Mutating a minibinder against a nuclear transport factor 2 family protein

The target is a nuclear transport factor 2 family protein from Bacteroidota.

Target sequence: MNKILFLLLSISFVSQLQAQTSDAEMINTTLDDWHKAAAEADFNAYFNLMTNDAVFIGTDAAEVWNKSEFMTFSKPYFEQGKAWNFTSIDRNLYIDPSGSLAWFDELLNTWMQLCRGSGVLKKENGEWKIAHYVLSLTIPNDEIQPVIELKKEKDSIFSSSLLKH

Starting binder sequence: SSRERAREAMAKLQAIAARLDENDDGPVEEIHALMDEYIEALSGIDPEEAREWAERGMKVLEKFGNLPPEYFGGLYKRLLKVARQ

Backbone model:
């Protein structure tokens, strides 16, 4: 292989690795700063890390929030200094080859015990922002039957209300 | 009547809010039962008036702000749907 061509291919490969590593670090920083903003009750920092069209999905079946709705709901909690304090303890990132889209999953320590966070980030003007976040409680597989008994009546009522539409 | 049921549920919710101390997380199940009754009663009230009652419901939920917000997101979302119809 020509020495100049090999050198050019090697430089391109190193540059691509550096860009993806930098994106992964930026995404982790965005997610960590987002959780920190909630823990510190910093309303503007929290929502500035979300895209304008972001969707937040809470643990309750009724909770599909656009950004404006979630800002309205959460603002009193941020103003009282008691939003929420979730800590990521395991996270996996996946960056699309375009470099402009990523998805992730994480486990969170919360007052509800282990939860899973999952979602999508978009790169906008060089910044990674949250476009989609789903928060769910986790259930050990051997505890499924008691959980079914606890929730089945409310789930039936809620699902019936959806089918009437 | 639907208004009577809504007024009774709201009065009980406000009474809970008035006696809630900062370290008391005990009445979450009662708050949910009363709010469920309140929201169901709103379906029997004229839509324009029901929107105002839904906004009152969202305001009373804010009085429980010393409890984790995750308890109340579902109720708030149901009230918001009524307030925006």
């Amino acid at each position: 292989m020509n020495k100049i061509l090999f050198l050019l291919l090697s430089i391109s490969f190193v540059s691509q690795l550096q860009a993806q590593t930098s994106d992964a670090e930026m995404i982790n920083t965005t997610l960590d700063d987002w959780h920190k903003a909630a823990a510190e009750a910093d309303f503007n920092a929290y929502f500035n890390l979300m895209t304008n069209d972001a969707v937040f999905i809470g643990t309750d079946a009724a909770e599909v929030w656009n950004k404006s709705e979630f800002m309205t709901f959460s603002k009193p909690y941020f103003e009282q200094g008691k939003a929420w304090n979730f800590t990521s303890i395991d996270r996996n990132l996946y960056i699309d080859p375009s470099g402009s889209l990523a998805w992730f999953d994480e486990l969170l320590n919360t007052w509800m015990q282990l939860c899973r966070g999952s979602g999508v980030l978009k790169k906008e003007n060089g910044e990674w922002k949250i476009a989609h976040y789903v928060l769910s409680l986790t259930i050990p597989n051997d505890e499924i039957q008691p959980v079914i008994e606890l929730k089945k009546e409310k789930d039936s009522i809620f699902s019936s209300s959806l089918l009437k539409h | 009547s639907s208004r009577e049921r809504a007024r009774e549920a709201m009065a009980k919710l406000q009474a809970i809010a008035a006696r809630l101390d900062e370290n008391d997380d005990g009445p979450v199940e009662e708050i949910h039962a009363l709010m469920d009754e309140y929201i169901e009663a709103l379906s029997g009230i004229d839509p324009e008036e029901a929107r105002e009652w839904a906004e009152r419901g969202m305001k009373v939920l804010e009085k429980f702000g010393n409890l984790p917000p995750e308890y109340f997101g579902g109720l708030y979302k149901r009230l918001l749907k009524v307030a925006r119809q």

Every structure and binding outcome here is predicted, and none is measured.

Round 1. The starting binder receives p.Pro68Ile, p.Pro69Thr, p.Lys77Tyr and p.Arg78Pro. Pro68 rests on target Trp111, and Pro69 on target Phe73, Tyr77 and Trp84. In helix 4, Lys77 contacts the target's Ala62 and Trp65, hydrogen-bonds to its Val64 backbone and forms a salt bridge with its Glu69, while Arg78 grazes target Ala62. Computed binding goes down sharply, so the start remains the incumbent. No reliable complex is predicted, plausibly because the lysine's polar links are gone and proline distorts the helix.

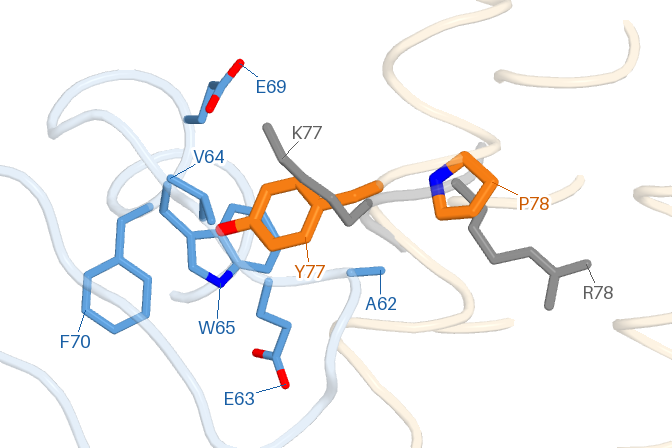
Binder p.Lys77Tyr and p.Arg78Pro overlaid on the earlier pose near target Ala62, Trp65 and Glu69, with old side chains gray, new ones orange and target residues blue. These views use one predicted model apiece and draw its polar contacts as dashes; the description keeps to bonds found in a majority of the models.

Round 2. The mutation p.Glu62Asp shortens an acidic side chain in binder helix 3 that lies against target Pro76. Predicted affinity increases, making this the incumbent. Asp62 keeps the charge and the contact, while binder Glu70 loses touch with target Phe86. These contacts do not explain the gain.

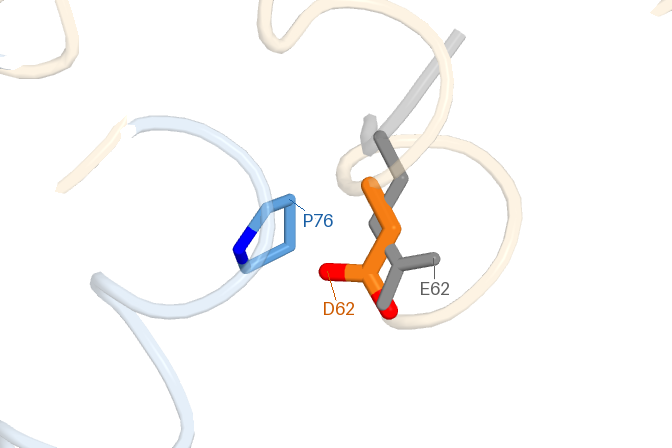
Binder p.Glu62Asp beside target Pro76.

Round 3. The binder takes p.Gly65Ile, p.Glu70Met, p.Gly74Lys and p.Tyr76Ile. Loop residue Gly65 skims target Pro76, Tyr77 and Gln80, and Gly74 skims target Asp60, Ala62 and Glu63. Glu70 contacts target Trp111 and Met112, hydrogen-bonding to the former, and Tyr76 lies against target Trp65 and Phe73. Predicted affinity decreases greatly, and the incumbent stands. All four new side chains touch the target, but the Trp111 hydrogen bond disappears, and binder Lys77 and Arg84 lose packing. Bulk in place of the glycines may displace helix 4.

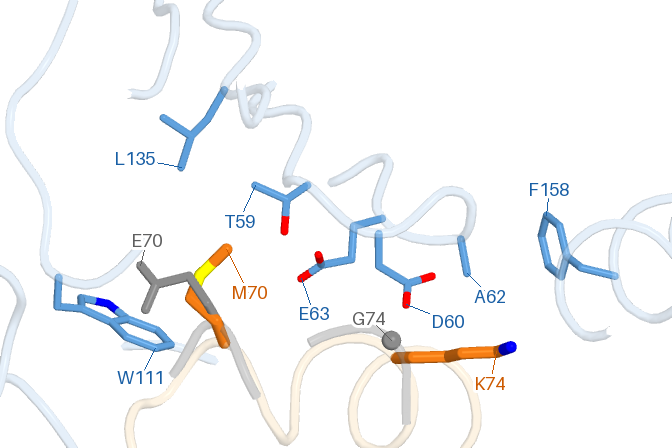
Binder p.Glu70Met and p.Gly74Lys with target Asp60, Ala62, Glu63 and Trp111.

Round 4. Here p.Trp53Leu, p.Pro69Ala and p.Glu70Gln come together. Binder Trp53, in helix 3, has no lasting target contact, Pro69 sits against target Phe73, Tyr77 and Trp84, and Glu70 engages target Trp111 and Met112. Computed binding goes up, and all three mutations are carried forward. Ala69 keeps the same aromatic partners, Gln70 retains the Trp111 hydrogen bond while packing against target Phe86 and Met112, and binder Phe72 reaches target Tyr77. A closer fit or a change within the binder could be responsible.

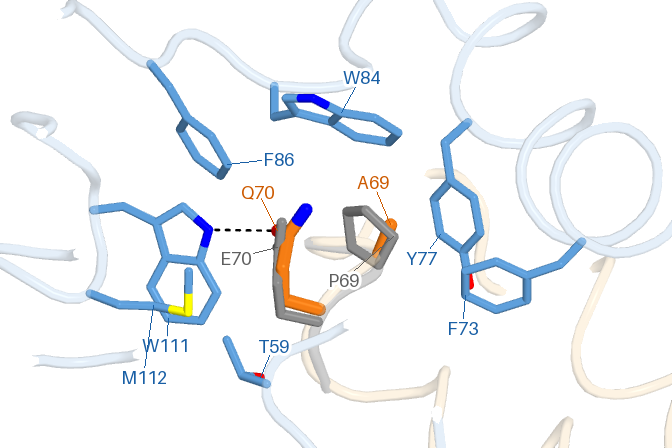
Binder p.Glu70Gln and p.Pro69Ala among target Phe73, Tyr77, Trp84, Phe86 and Trp111.

Round 5. The mutations are p.Leu61His, p.Gly65Asn, p.Ala69Asp and p.Tyr76Ala. Binder Leu61 and Gly65 both brush target Tyr77, Ala69 occupies the aromatic cluster, and Tyr76 covers target Trp65 and Phe73. A large decrease in predicted affinity leaves the incumbent in place. The variant has no dependable placement on the target. Burying a carboxylate among aromatic rings and removing the tyrosine ring are both likely costs.

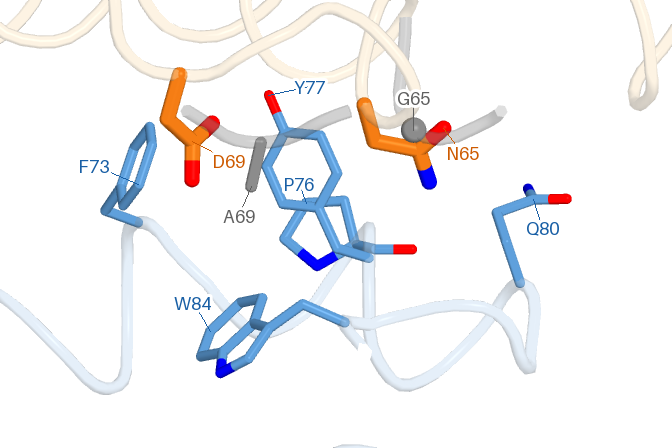
Binder p.Ala69Asp and p.Gly65Asn overlaid on the earlier pose near target Phe73, Pro76, Tyr77 and Trp84.

Round 6. Binder helix 4 receives p.Ala69Lys, p.Gln70Gly and p.Phe72Leu. Ala69 faces the aromatic cluster, Gln70 engages target Phe86, Trp111 and Met112, and Phe72 leans on target Tyr77. Computed binding goes down steeply, and the set is discarded. Lys69 still meets the cluster, but Gly70 and Leu72 make only glancing contacts, and binder Asp62 leaves target Pro76. Lost packing, a lost hydrogen bond and a charge among the rings probably outweigh a new contact between binder Arg78 and target Ala62.

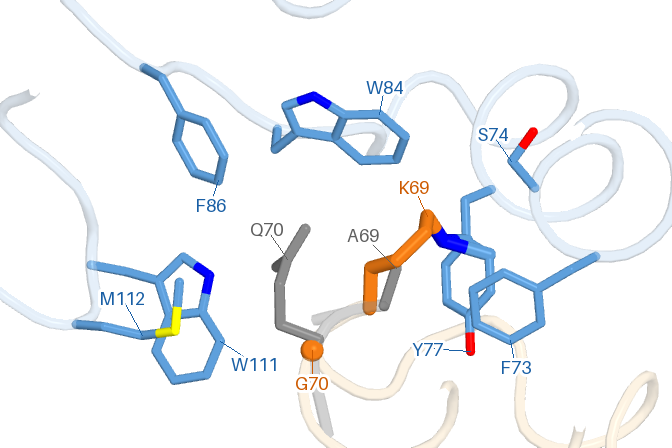
Binder p.Ala69Lys and p.Gln70Gly with target Phe73, Tyr77, Trp84 and Trp111.

Round 7. The single mutation p.Gly65Pro replaces the binder glycine that skims target Pro76, Tyr77 and Gln80. Predicted affinity decreases, so the incumbent holds. Pro65 packs against target Tyr77 and Gln80, while binder Phe72 loses its contact with that tyrosine. Proline's restricted backbone may suit this loop poorly.

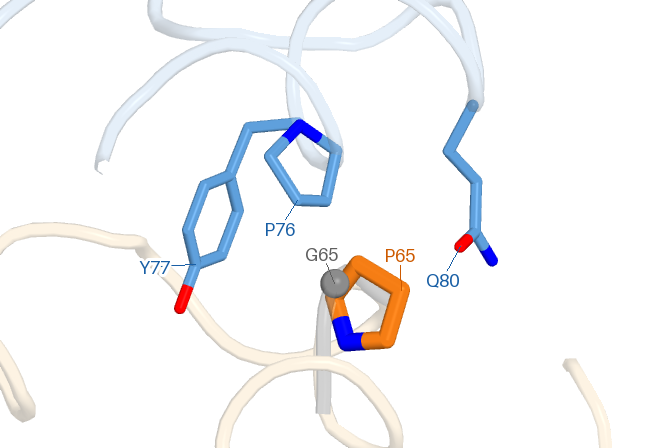
Binder p.Gly65Pro beside target Pro76, Tyr77 and Gln80.

Round 8. In another binder loop, p.Glu22Pro replaces a residue that only just reaches target Lys82. Computed binding is essentially unchanged, and the mutation is not kept. Pro22 makes no persistent target contact, suggesting that the glutamate contributes little.

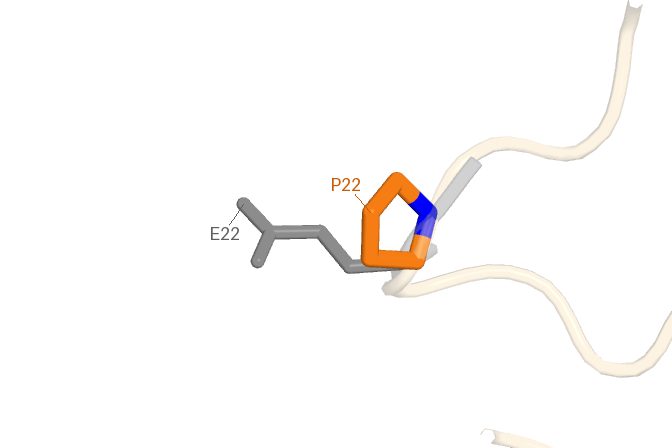
Binder p.Glu22Pro, with no target residue near enough to draw.

Round 9. This variant combines p.Gly65Ala, p.Ala69Gly, p.Tyr76Asp and p.Arg84Met. Binder Gly65 grazes the target helix around Tyr77, Ala69 meets the aromatic cluster, Tyr76 rests on target Trp65 and Phe73, and Arg84 forms a salt bridge with target Glu69. Predicted affinity decreases sharply, and the incumbent stays. No convincing bound arrangement emerges, probably because the set removes nonpolar surface at two sites along with a charge pair.

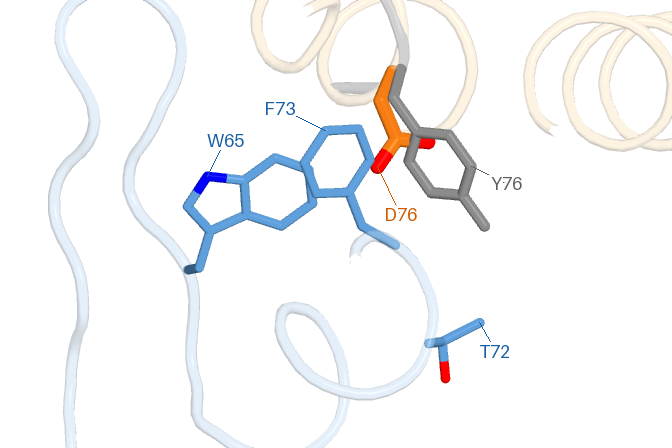
Binder p.Tyr76Asp overlaid on the earlier pose near target Trp65, Thr72 and Phe73.

Round 10. The binder takes p.Ser1Gly, p.Glu29Pro, p.Gly65Ala and p.Asn66Gly. Ser1 and the helix 2 residue Glu29 have no lasting target contacts. Gly65 lightly touches target Pro76, Tyr77 and Gln80, and Asn66 brushes target Gln80 and Lys82. Computed binding goes up, giving a new incumbent. Ala65 now packs against target Pro76 and Tyr77, Gly66 grazes target Gln80, and the other two remain outside the interface. The added methyl may fill a small gap, though its effect is not isolated. Binder Phe72 again leaves target Tyr77, so that loss alone is unlikely to explain round 7.

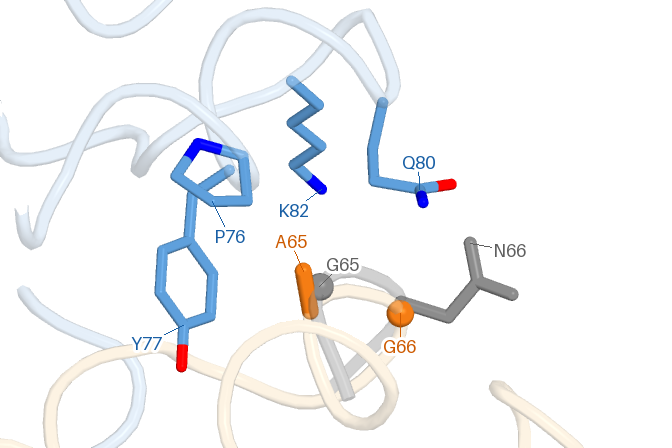
Binder p.Gly65Ala and p.Asn66Gly with target Pro76, Tyr77, Gln80 and Lys82.

Round 11. With p.Ala69Pro, the binder alanine lying against target Phe73, Tyr77 and Trp84 reverts to proline. Predicted affinity stays about level, and the incumbent keeps alanine. Proline touches the same three rings, so either compact nonpolar residue appears to fit.

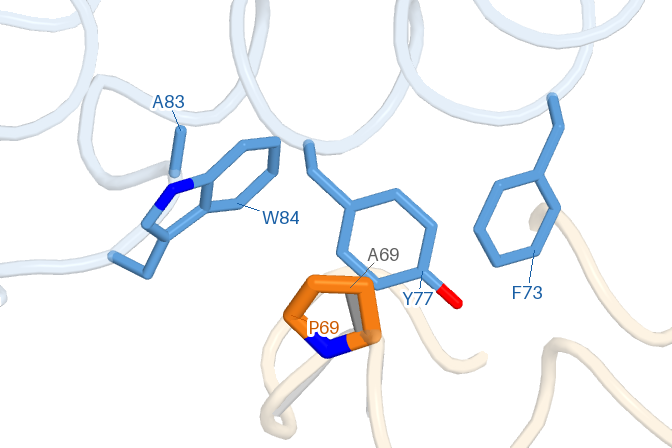
Binder p.Ala69Pro among target Phe73, Tyr77 and Trp84.

Round 12. The mutations are p.Ala65Leu, p.Ala69Met, p.Gly74Tyr and p.Tyr76Glu. Binder Ala65 contacts target Pro76 and Tyr77, Ala69 the aromatic cluster, and Tyr76 target Trp65 and Phe73, while Gly74 skims the target loop around Ala62. Computed binding goes down a long way, and none is retained. The prediction yields no trustworthy complex. Three enlarged side chains may hold the surfaces apart, and glutamate is probably a poor substitute for an aromatic ring.

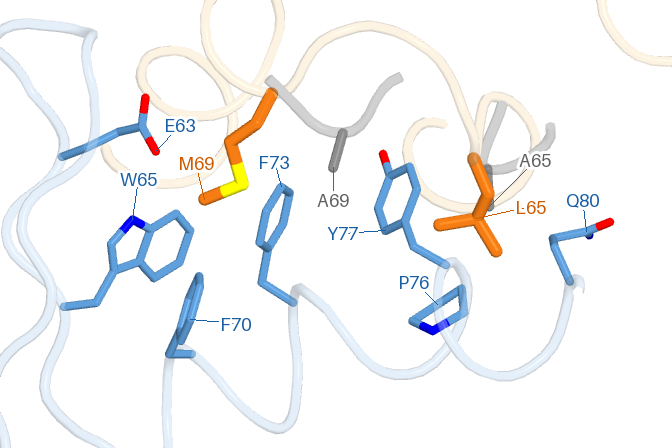
Binder p.Ala69Met and p.Ala65Leu overlaid on the earlier pose near target Phe73, Pro76 and Tyr77.

Round 13. The reversion p.Gln70Glu alters the binder residue that contacts target Phe86 and Met112 and hydrogen-bonds to target Trp111. There is little change in predicted affinity, so glutamine stays. Glu70 keeps the hydrogen bond and packs against target Trp111 and Met112. Either side chain can offer an oxygen to the indole NH, which may matter more than charge. Since neither this reversion nor that in round 11 has much effect, p.Trp53Leu may have contributed in round 4, but it is never tested alone.

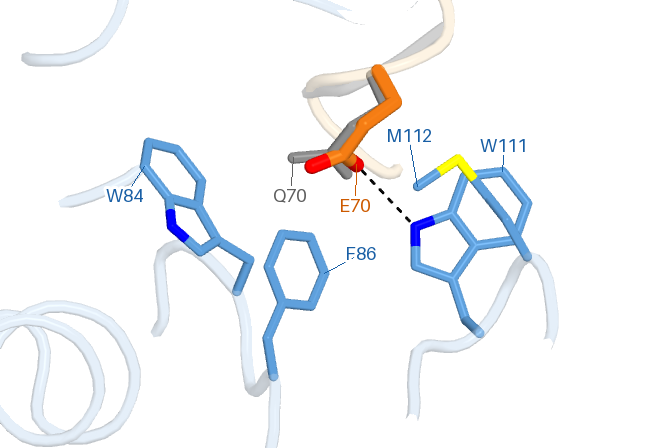
Binder p.Gln70Glu beside target Phe86, Trp111 and Met112.

Round 14. The mutation p.Lys77Glu reverses a binder charge. The lysine contacts the target's Ala62, Glu63 and Trp65, hydrogen-bonds to its Val64 backbone and pairs with its Glu69. Computed binding goes down, and lysine is retained. Glu77 touches target Ala62 and hydrogen-bonds to target Trp65, and the binder backbone at Gly73 and Gly74 gains hydrogen bonds to target Glu63. However, both original polar links vanish, and binder Tyr76 leaves target Trp65. This acidic patch likely prefers a positive partner.

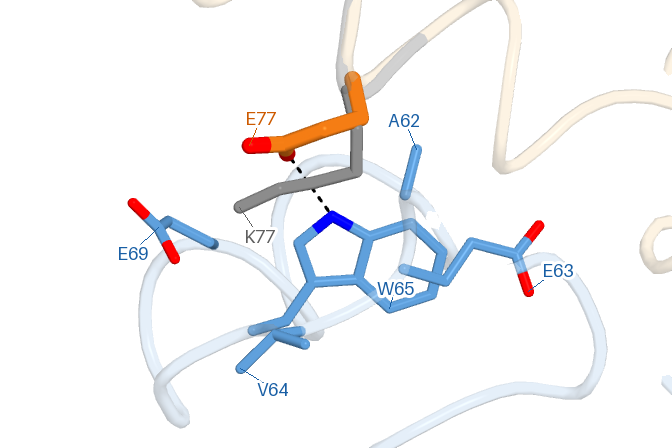
Binder p.Lys77Glu with target Ala62, Glu63, Val64, Trp65 and Glu69.

Round 15. Here p.Ala65Phe, p.Gly74Asp and p.Lys77Val come together. Binder Ala65 rests on target Pro76 and Tyr77, Gly74 grazes target Asp60, Ala62 and Glu63, and Lys77 links to target Val64 and Glu69. Predicted affinity decreases greatly, leaving the incumbent unchanged. The variant cannot be placed reliably. Possible causes are crowding by phenylalanine, repulsion between aspartate and the acidic target loop, and loss of the lysine's bonds.

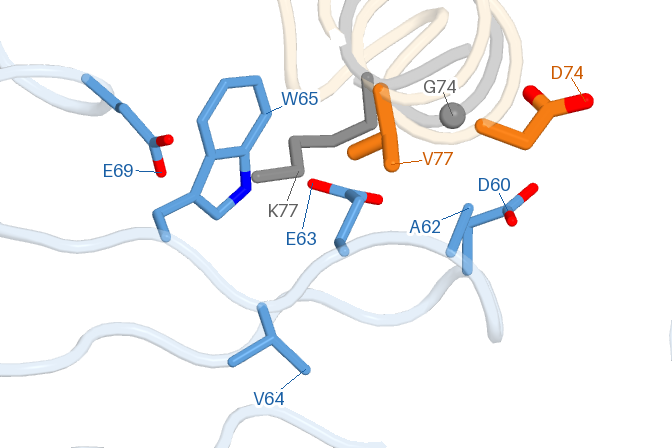
Binder p.Lys77Val and p.Gly74Asp overlaid on the earlier pose near target Asp60, Glu63, Trp65 and Glu69.

The best design is the one from round 10, with predicted affinity far above the start and a confidently modelled interface. It carries p.Ser1Gly, p.Glu29Pro, p.Trp53Leu, p.Glu62Asp, p.Gly65Ala, p.Asn66Gly, p.Pro69Ala and p.Glu70Gln.

Final binder sequence: GSRERAREAMAKLQAIAARLDENDDGPVPEIHALMDEYIEALSGIDPEEARELAERGMKVLDKFAGLPAQYFGGLYKRLLKVARQ

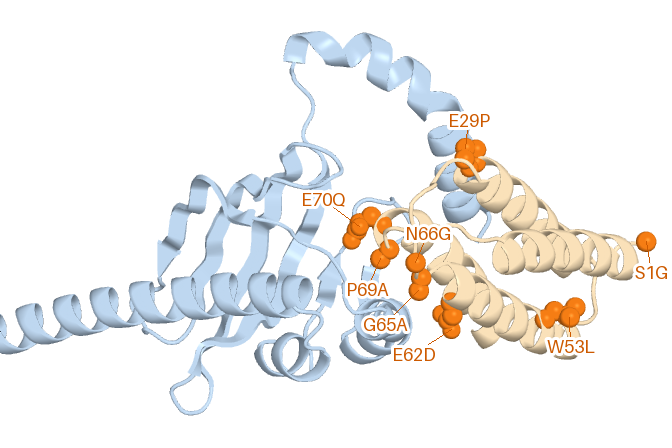
The whole final complex, with the target pale blue, the binder pale orange and side chains that differ from the start as orange spheres.

The predictions favor an interface carried by binder helix 4 and the loop before it. Position 69 suits alanine or proline against target Phe73, Tyr77 and Trp84. Position 70 suits glutamine or glutamate, hydrogen-bonded to target Trp111, which binder Pro68 and Tyr71 also contact. Binder Lys77 and Arg84 supply positive charge to target Glu69, with binder Leu80 packing alongside. Near target Pro76, aspartate is favored over glutamate at binder position 62, and alanine fits at 65. An aromatic ring at binder position 76 appears worth keeping against target Trp65 and Phe73, although it is only ever replaced alongside other mutations. The predictions disfavor proline at binder position 65 and glutamate at 77. Less directly, the combined mutations argue against large side chains at 65, and against bulk or charge at 69 and 74.